# Antibody Fv variants against a WGR domain-containing protein

The starting design is an antibody Fv with no reliably predicted position on its target, a WGR domain-containing protein from Desulfovibrionaceae.

Target sequence, possibly a single domain: MQDDAASPGWYPANQLVSGPIIQRLDQYIPAVQNDPDFLLSLPQYPRIALESPSASGGKFWLGVAMETGISVRWGKLGTKGTVKHIPITQCKNKNPVLELKHRLQSKMNNGYNIIPHETVVP

Starting Fv: VH: EVQLVQSGAEVKKPGSSVKVSCKASGGIFKDYSISWVRQAPGQGLEWMGGIIILLDTANYAQKFQGRVTITADESTSTAYMELSSLRSEDTAVYYCARKTLVLTKRTPDFVSWGQGTLVTVSS VL: NFMLTQPHSVSESPGKTVTISCTRSSGSIGDVAVYWYQQRPGSAPTTVIYRFNKRPSGVPDRFSGSIDSSSNSASLTISGLKTEDEADYYCQSSDNPRTTQVFGGGTKLTVL

All structures and binding effects described here are computed and would need testing by experiment. The prefixes H: and L: mark the binder's heavy and light chains, target residues have no prefix, and numbering is sequential along each chain. Each round mutates the template, the best design so far, and is judged against it.

## Round 1. H:V102P/H:L103F/H:R106G

Three CDR-H3 residues, none with an assignable target partner, become proline, phenylalanine and glycine. Together the mutations leave the Fv a weaker predicted binder. Its placement remains uncertain, so contacts cannot explain the result.

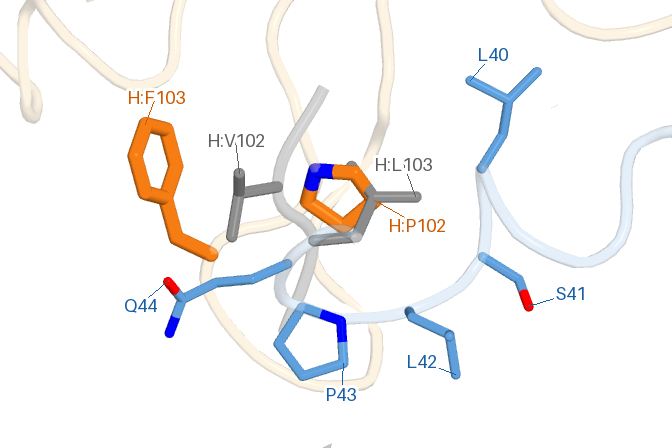
H:V102P/H:L103F near target L40 to Q44, with the old binder laid onto the new pose (old side chains gray, new ones orange, target residues blue). Here and below, any dashes link polar atoms that lie close in one sampled model; the text goes by what most predictions agree on, which may be fewer bonds.

## Round 2. H:L103N/L:Y50R

Asparagine replaces a CDR-H3 leucine and arginine a framework tyrosine, neither of which has defined contacts. Introduced into the starting design, the pair is a predicted setback for binding. No dependable docking emerges to show why.

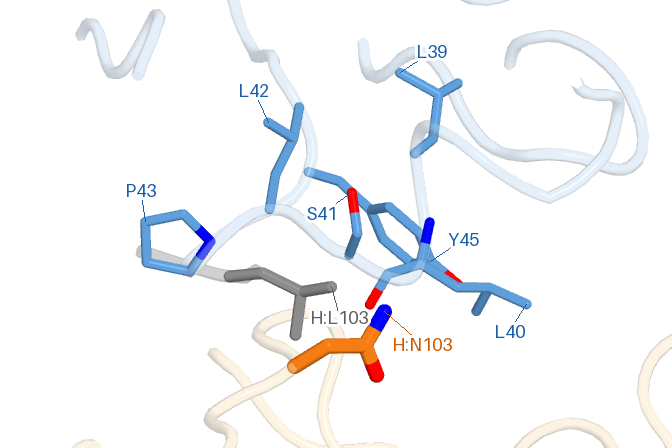
H:L103N near target L39 to P43 and Y45, with the old binder laid onto the new pose.

## Round 3. H:K105R

This mutation keeps the positive charge at a CDR-H3 position whose partners are unknown. For the H:K105R variant, the computed strength of binding shrinks. The complex is again too uncertain to interpret.

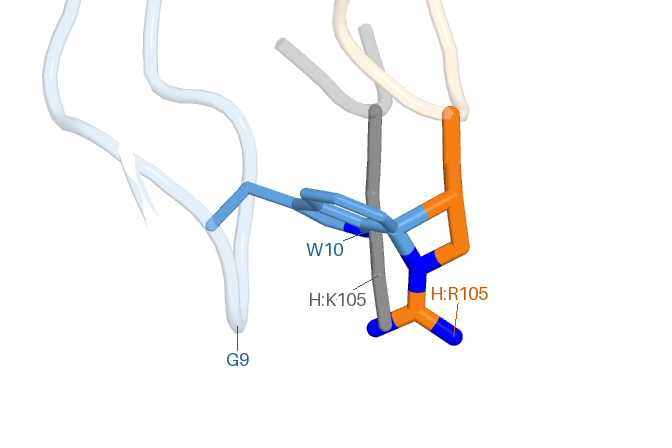
H:K105R near target G9 and W10, with the old binder laid onto the new pose.

## Round 4. L:Y50H

Framework residue L:Y50, with no established contact, becomes the smaller aromatic histidine. L:Y50H is predicted to leave the Fv a weaker binder. The variant has no settled orientation to account for this, and the starting design remains the template.

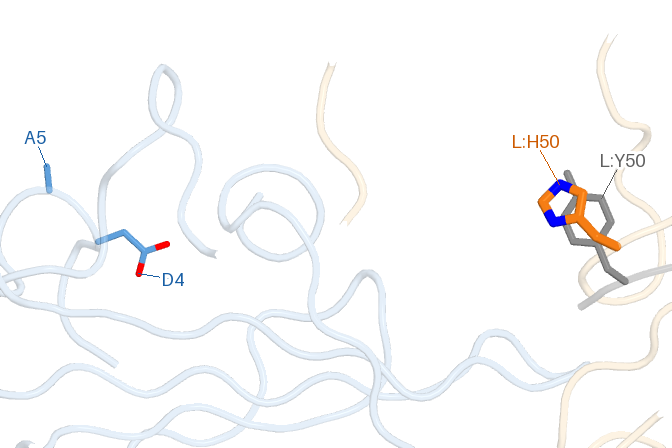
L:Y50H with target D4 and A5.

## Round 5. H:L101V

H:L101 in CDR-H3, also without defined partners, is shortened to valine. Introduced into the starting design, H:L101V is a large improvement for predicted binding, and the variant becomes the template.

The Fv now adopts a defined position. H:V101 rests against M108 on a target helix, and its backbone hydrogen-bonds to the backbone of I114 in the following loop. Valine is β-branched and favors an extended main chain, so it may promote this pairing while fitting beside M108 more easily than leucine.

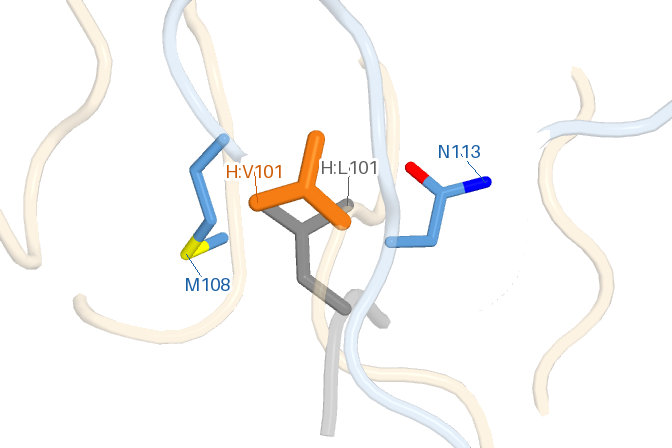
H:L101V with target M108 and N113.

## Round 6. H:L103K

Lysine replaces H:L103, which lies against N113 and I115 and forms a backbone hydrogen bond with I114. For this variant, the predicted strength of binding shrinks, so leucine is kept.

The lysine retains the I114 bond and the I115 contact and adds a salt bridge to E51, but loses the contact with N113. Elsewhere, H:L54 reaches M108 and the L:G30 backbone bonds to S54 and S56. These gains apparently do not make up for leucine's nonpolar fit, perhaps because partly burying a charge is costly.

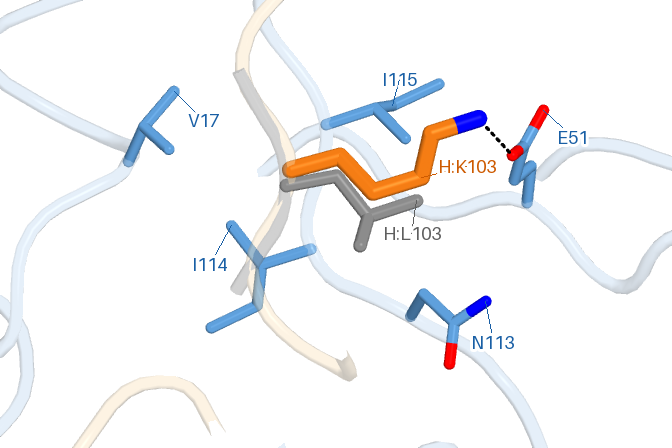
H:L103K with target V17, E51, N113, I114 and I115.

## Round 7. H:L54I/H:L103K/L:R98S

In the template, H:L54 in CDR-H2 contacts I22, H:L103 covers N113 and I115, and L:R98 in CDR-L3 grazes N109 and N110. The three mutations leave the Fv a weaker binder in the prediction and are dropped.

The variant cannot be placed reliably. H:L103K, unfavorable alone, may contribute, but the other two effects are not separated from it.

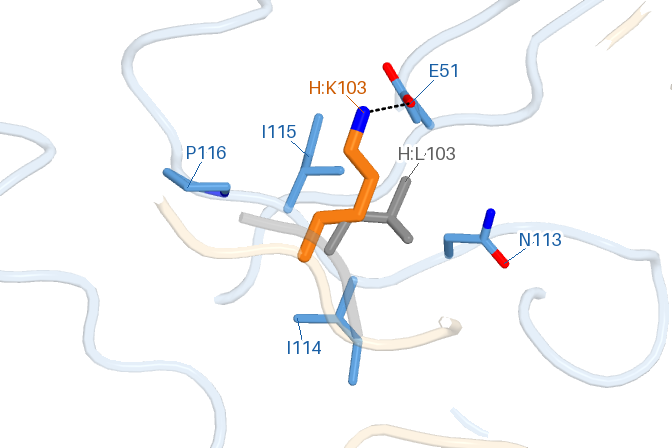
H:L103K with target E51 and N113 to P116.

## Round 8. H:I28T/L:F52D

H:I28 in CDR-H1 has no persistent target contact, whereas L:F52 in CDR-L2 lies over S54 and A55. Introduced into the template, the threonine and aspartate substitutions are a large setback for modelled binding.

The defined docking is lost. Replacing an aromatic ring with a short, charged side chain plausibly removes support from this target loop, although an effect of H:I28T cannot be excluded.

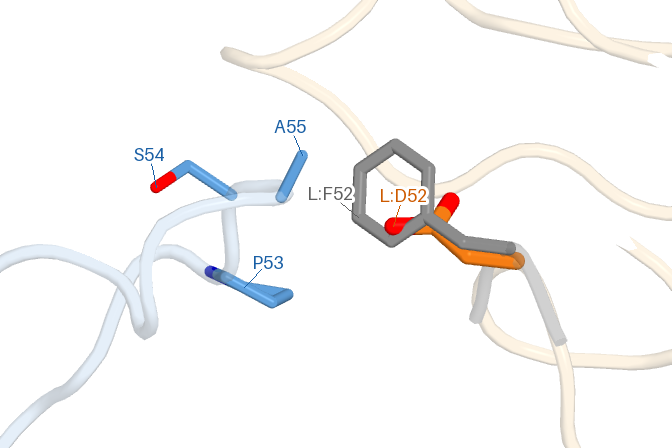
L:F52D near target P53, S54 and A55, with the variant laid onto the template's pose.

## Round 9. H:I28W/H:I52V

Tryptophan replaces the noncontacting H:I28, and valine replaces H:I52, a CDR-H2 residue that leans on M108. For this variant, the expected strength of binding shrinks sharply, and the template stands.

The Fv's position is again indeterminate. Valine may leave a gap beside M108, or the bulky tryptophan may disturb CDR-H1.

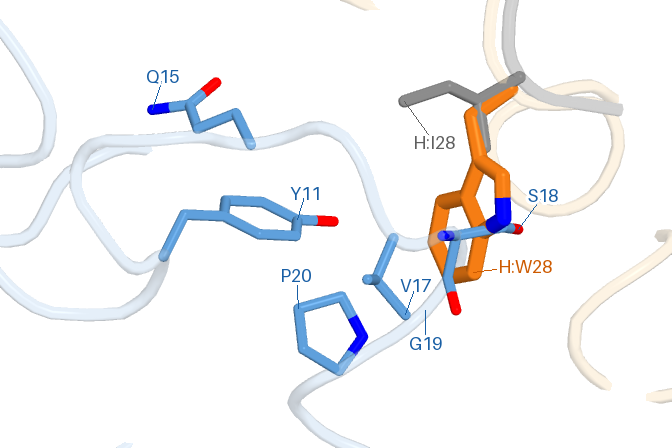
H:I28W near target Y11, Q15 and V17 to P20, with the variant laid onto the template's pose.

## Round 10. H:L54I/L:S94R/L:T99K

H:L54 contacts I22, while in CDR-L3, L:S94 has no lasting partner and L:T99 sits against N109. The three mutations leave the Fv a stronger predicted binder, and all enter the template.

The Fv shifts on the target. H:I54 spans I22 and M108, L:R94 hydrogen-bonds to the N109 backbone and lies against G111, and L:K99 keeps the N109 contact. In addition, H:K99 bonds to N113, and L:N96 settles against N110 and bonds to its backbone. Arginine's reach and fuller coverage of the hydrophobic patch could both help, but this round does not apportion the gain.

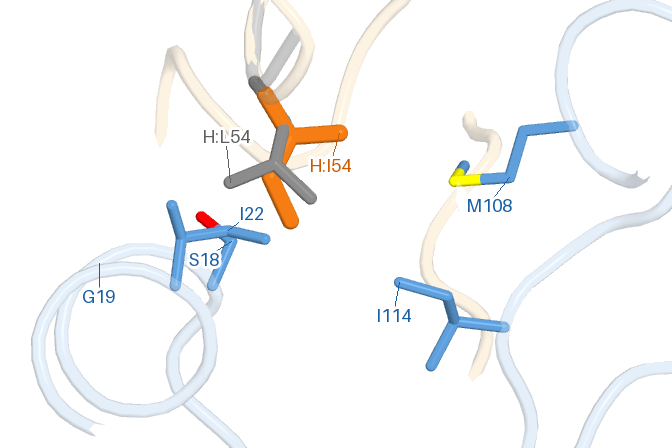
H:L54I with target S18, G19, I22, M108 and I114.

## Round 11. H:T57S/H:T100L

H:T57 in CDR-H2 only brushes N109, and H:T100 in CDR-H3 is similarly marginal at N113. Introduced together, serine and leucine are an improvement for computed binding, and both are carried forward.

H:S57 hydrogen-bonds to N109, while H:L100 still only skims N113. H:I52 gains contact with N109, and H:V102 with S18. Without threonine's methyl group, the hydroxyl may approach the N109 amide more freely, though H:L100 could also act by shaping its loop.

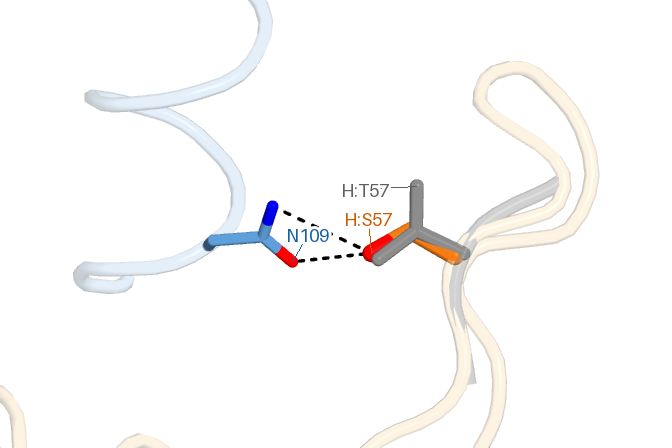
H:T57S with target N109.

## Round 12. H:L55G

Glycine removes a CDR-H2 side chain that rests on Q105 and M108. For the H:L55G variant, the modelled strength of binding shrinks, and the mutation is discarded.

The glycine backbone hydrogen-bonds to Q105, but the nonpolar contact with the helix is gone. An exposed hydrogen bond is probably a poor substitute, and glycine may also loosen the loop.

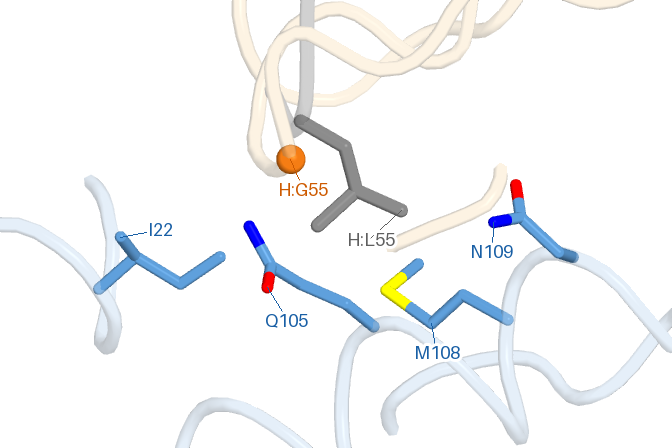
H:L55G with target I22, Q105, M108 and N109.

## Round 13. H:I54T/H:N59D/L:N96L

H:I54 covers I22 and M108, H:N59 in CDR-H2 hydrogen-bonds to N109, and L:N96 bonds to the N110 backbone. Mutating all three is predicted to leave the Fv a much weaker binder.

H:T54 and H:D59 keep only glancing contact with those partners, and L:L96 touches N110 without the hydrogen bond. Lost hydrophobic contact and lost polar bonds probably both matter, although no single mutation can be blamed.

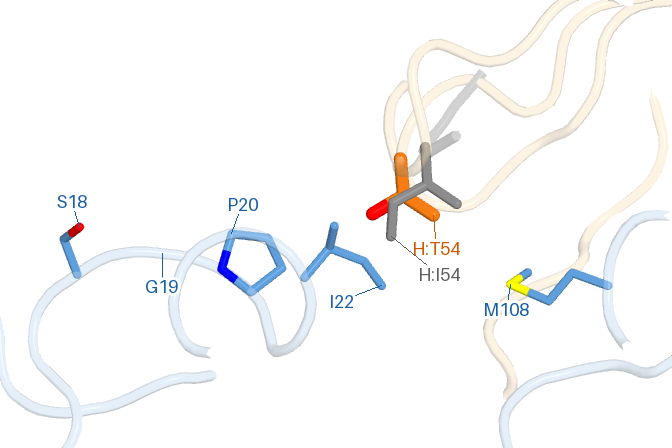
H:I54T with target S18, G19, P20, I22 and M108.

## Round 14. L:R94S

L:R94, which bonds to the N109 backbone and contacts G111, reverts to serine. Introduced into the template, L:R94S is a setback for predicted binding, so arginine stays.

Serine makes no sustained target contact, and the bond between H:K99 and N113 also disappears. This single reversion supports a contribution from arginine in round 10, probably because its long side chain carries a hydrogen-bond donor to the target backbone.

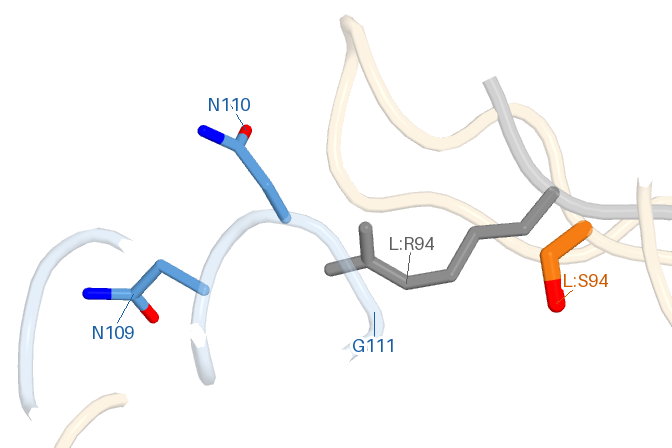
L:R94S with target N109, N110 and G111.

## Round 15. H:I54N/H:K99T/H:T104Y

H:I54 contacts I22 and M108, while in CDR-H3, H:K99 bonds to N113 and H:T104 lightly meets P116. For the triple variant, the computed strength of binding shrinks greatly, and the template is unchanged.

No reliable complex remains. As in round 13, a polar residue at heavy-chain position 54 accompanies a large decline, suggesting a preference for nonpolar side chains there, but both variants carry other mutations.

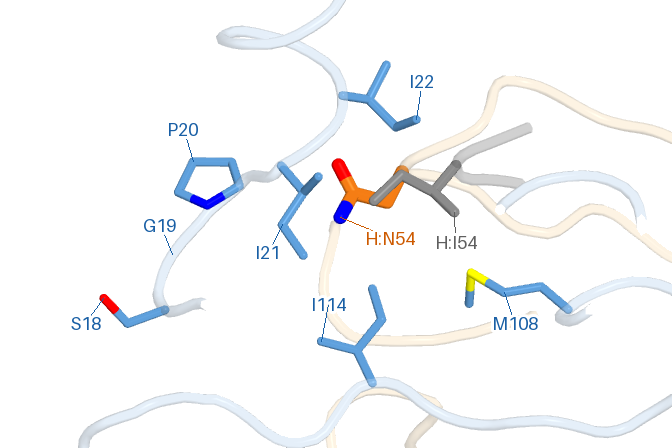
H:I54N with target S18 to I22, M108 and I114.

## Round 16. H:L55I

H:L55, in contact with Q105 and M108, becomes its β-branched isomer. H:L55I leaves the Fv a stronger predicted binder and is retained.

Isoleucine meets the same residues, while H:I52 loses its contact with N109, so the contacts do not explain the gain. A closer fit to the helix is one possibility.

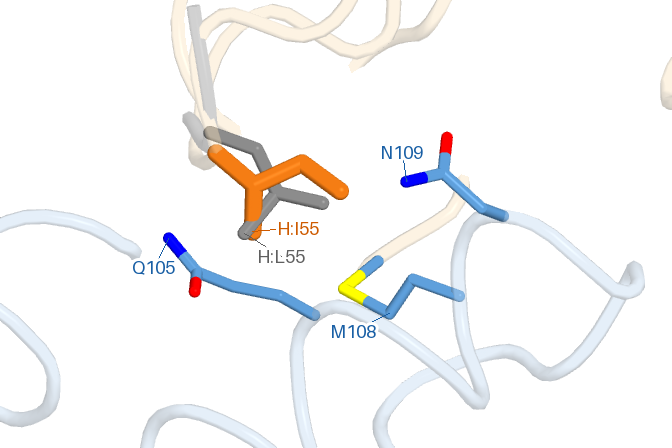
H:L55I with target Q105, M108 and N109.

## The best design and what the predictions favor

The best design carries H:L54I/H:L55I/H:T57S/H:T100L/H:L101V/L:S94R/L:T99K. It has a confidently modelled interface and is predicted to bind far better than the start.

Final Fv: VH: EVQLVQSGAEVKKPGSSVKVSCKASGGIFKDYSISWVRQAPGQGLEWMGGIIIIIDSANYAQKFQGRVTITADESTSTAYMELSSLRSEDTAVYYCARKLVVLTKRTPDFVSWGQGTLVTVSS VL: NFMLTQPHSVSESPGKTVTISCTRSSGSIGDVAVYWYQQRPGSAPTTVIYRFNKRPSGVPDRFSGSIDSSSNSASLTISGLKTEDEADYYCQSRDNPRKTQVFGGGTKLTVL

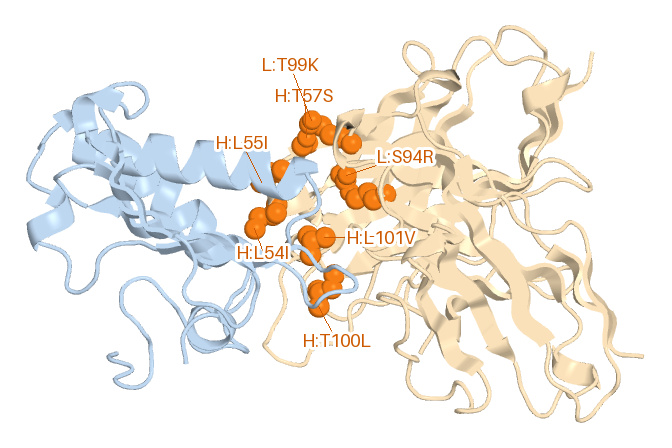
The final complex, with the target pale blue, the binder pale orange and side chains that differ from the start as orange spheres.

The predictions favor branched aliphatic side chains around target M108 and I22, supplied by H:V101, H:I52, H:I54 and H:I55. H:V101 has the clearest individual effect. Together with H:L103, it also pairs the CDR-H3 backbone with I114, while H:V102 and H:L103 cover I114 and I115.

Beside this patch, the stretch from N109 to N113 is best matched by hydrogen-bonding side chains: the long L:R94, along with H:S57, H:N59, H:K99 and L:N96. Of these, only the arginine is tested alone. At the other contact site, the aromatic L:F52 covers S54 and A55, and L:R51, which is never varied, forms a salt bridge with E51.

The predictions disfavor leucine in place of H:V101, lysine for H:L103, glycine for H:I55 and serine for L:R94. Combined mutations argue, less directly, against polar replacements for H:I54 or L:F52. An added salt bridge or hydrogen bond is not expected to help where it comes at the expense of a well-fitted nonpolar side chain.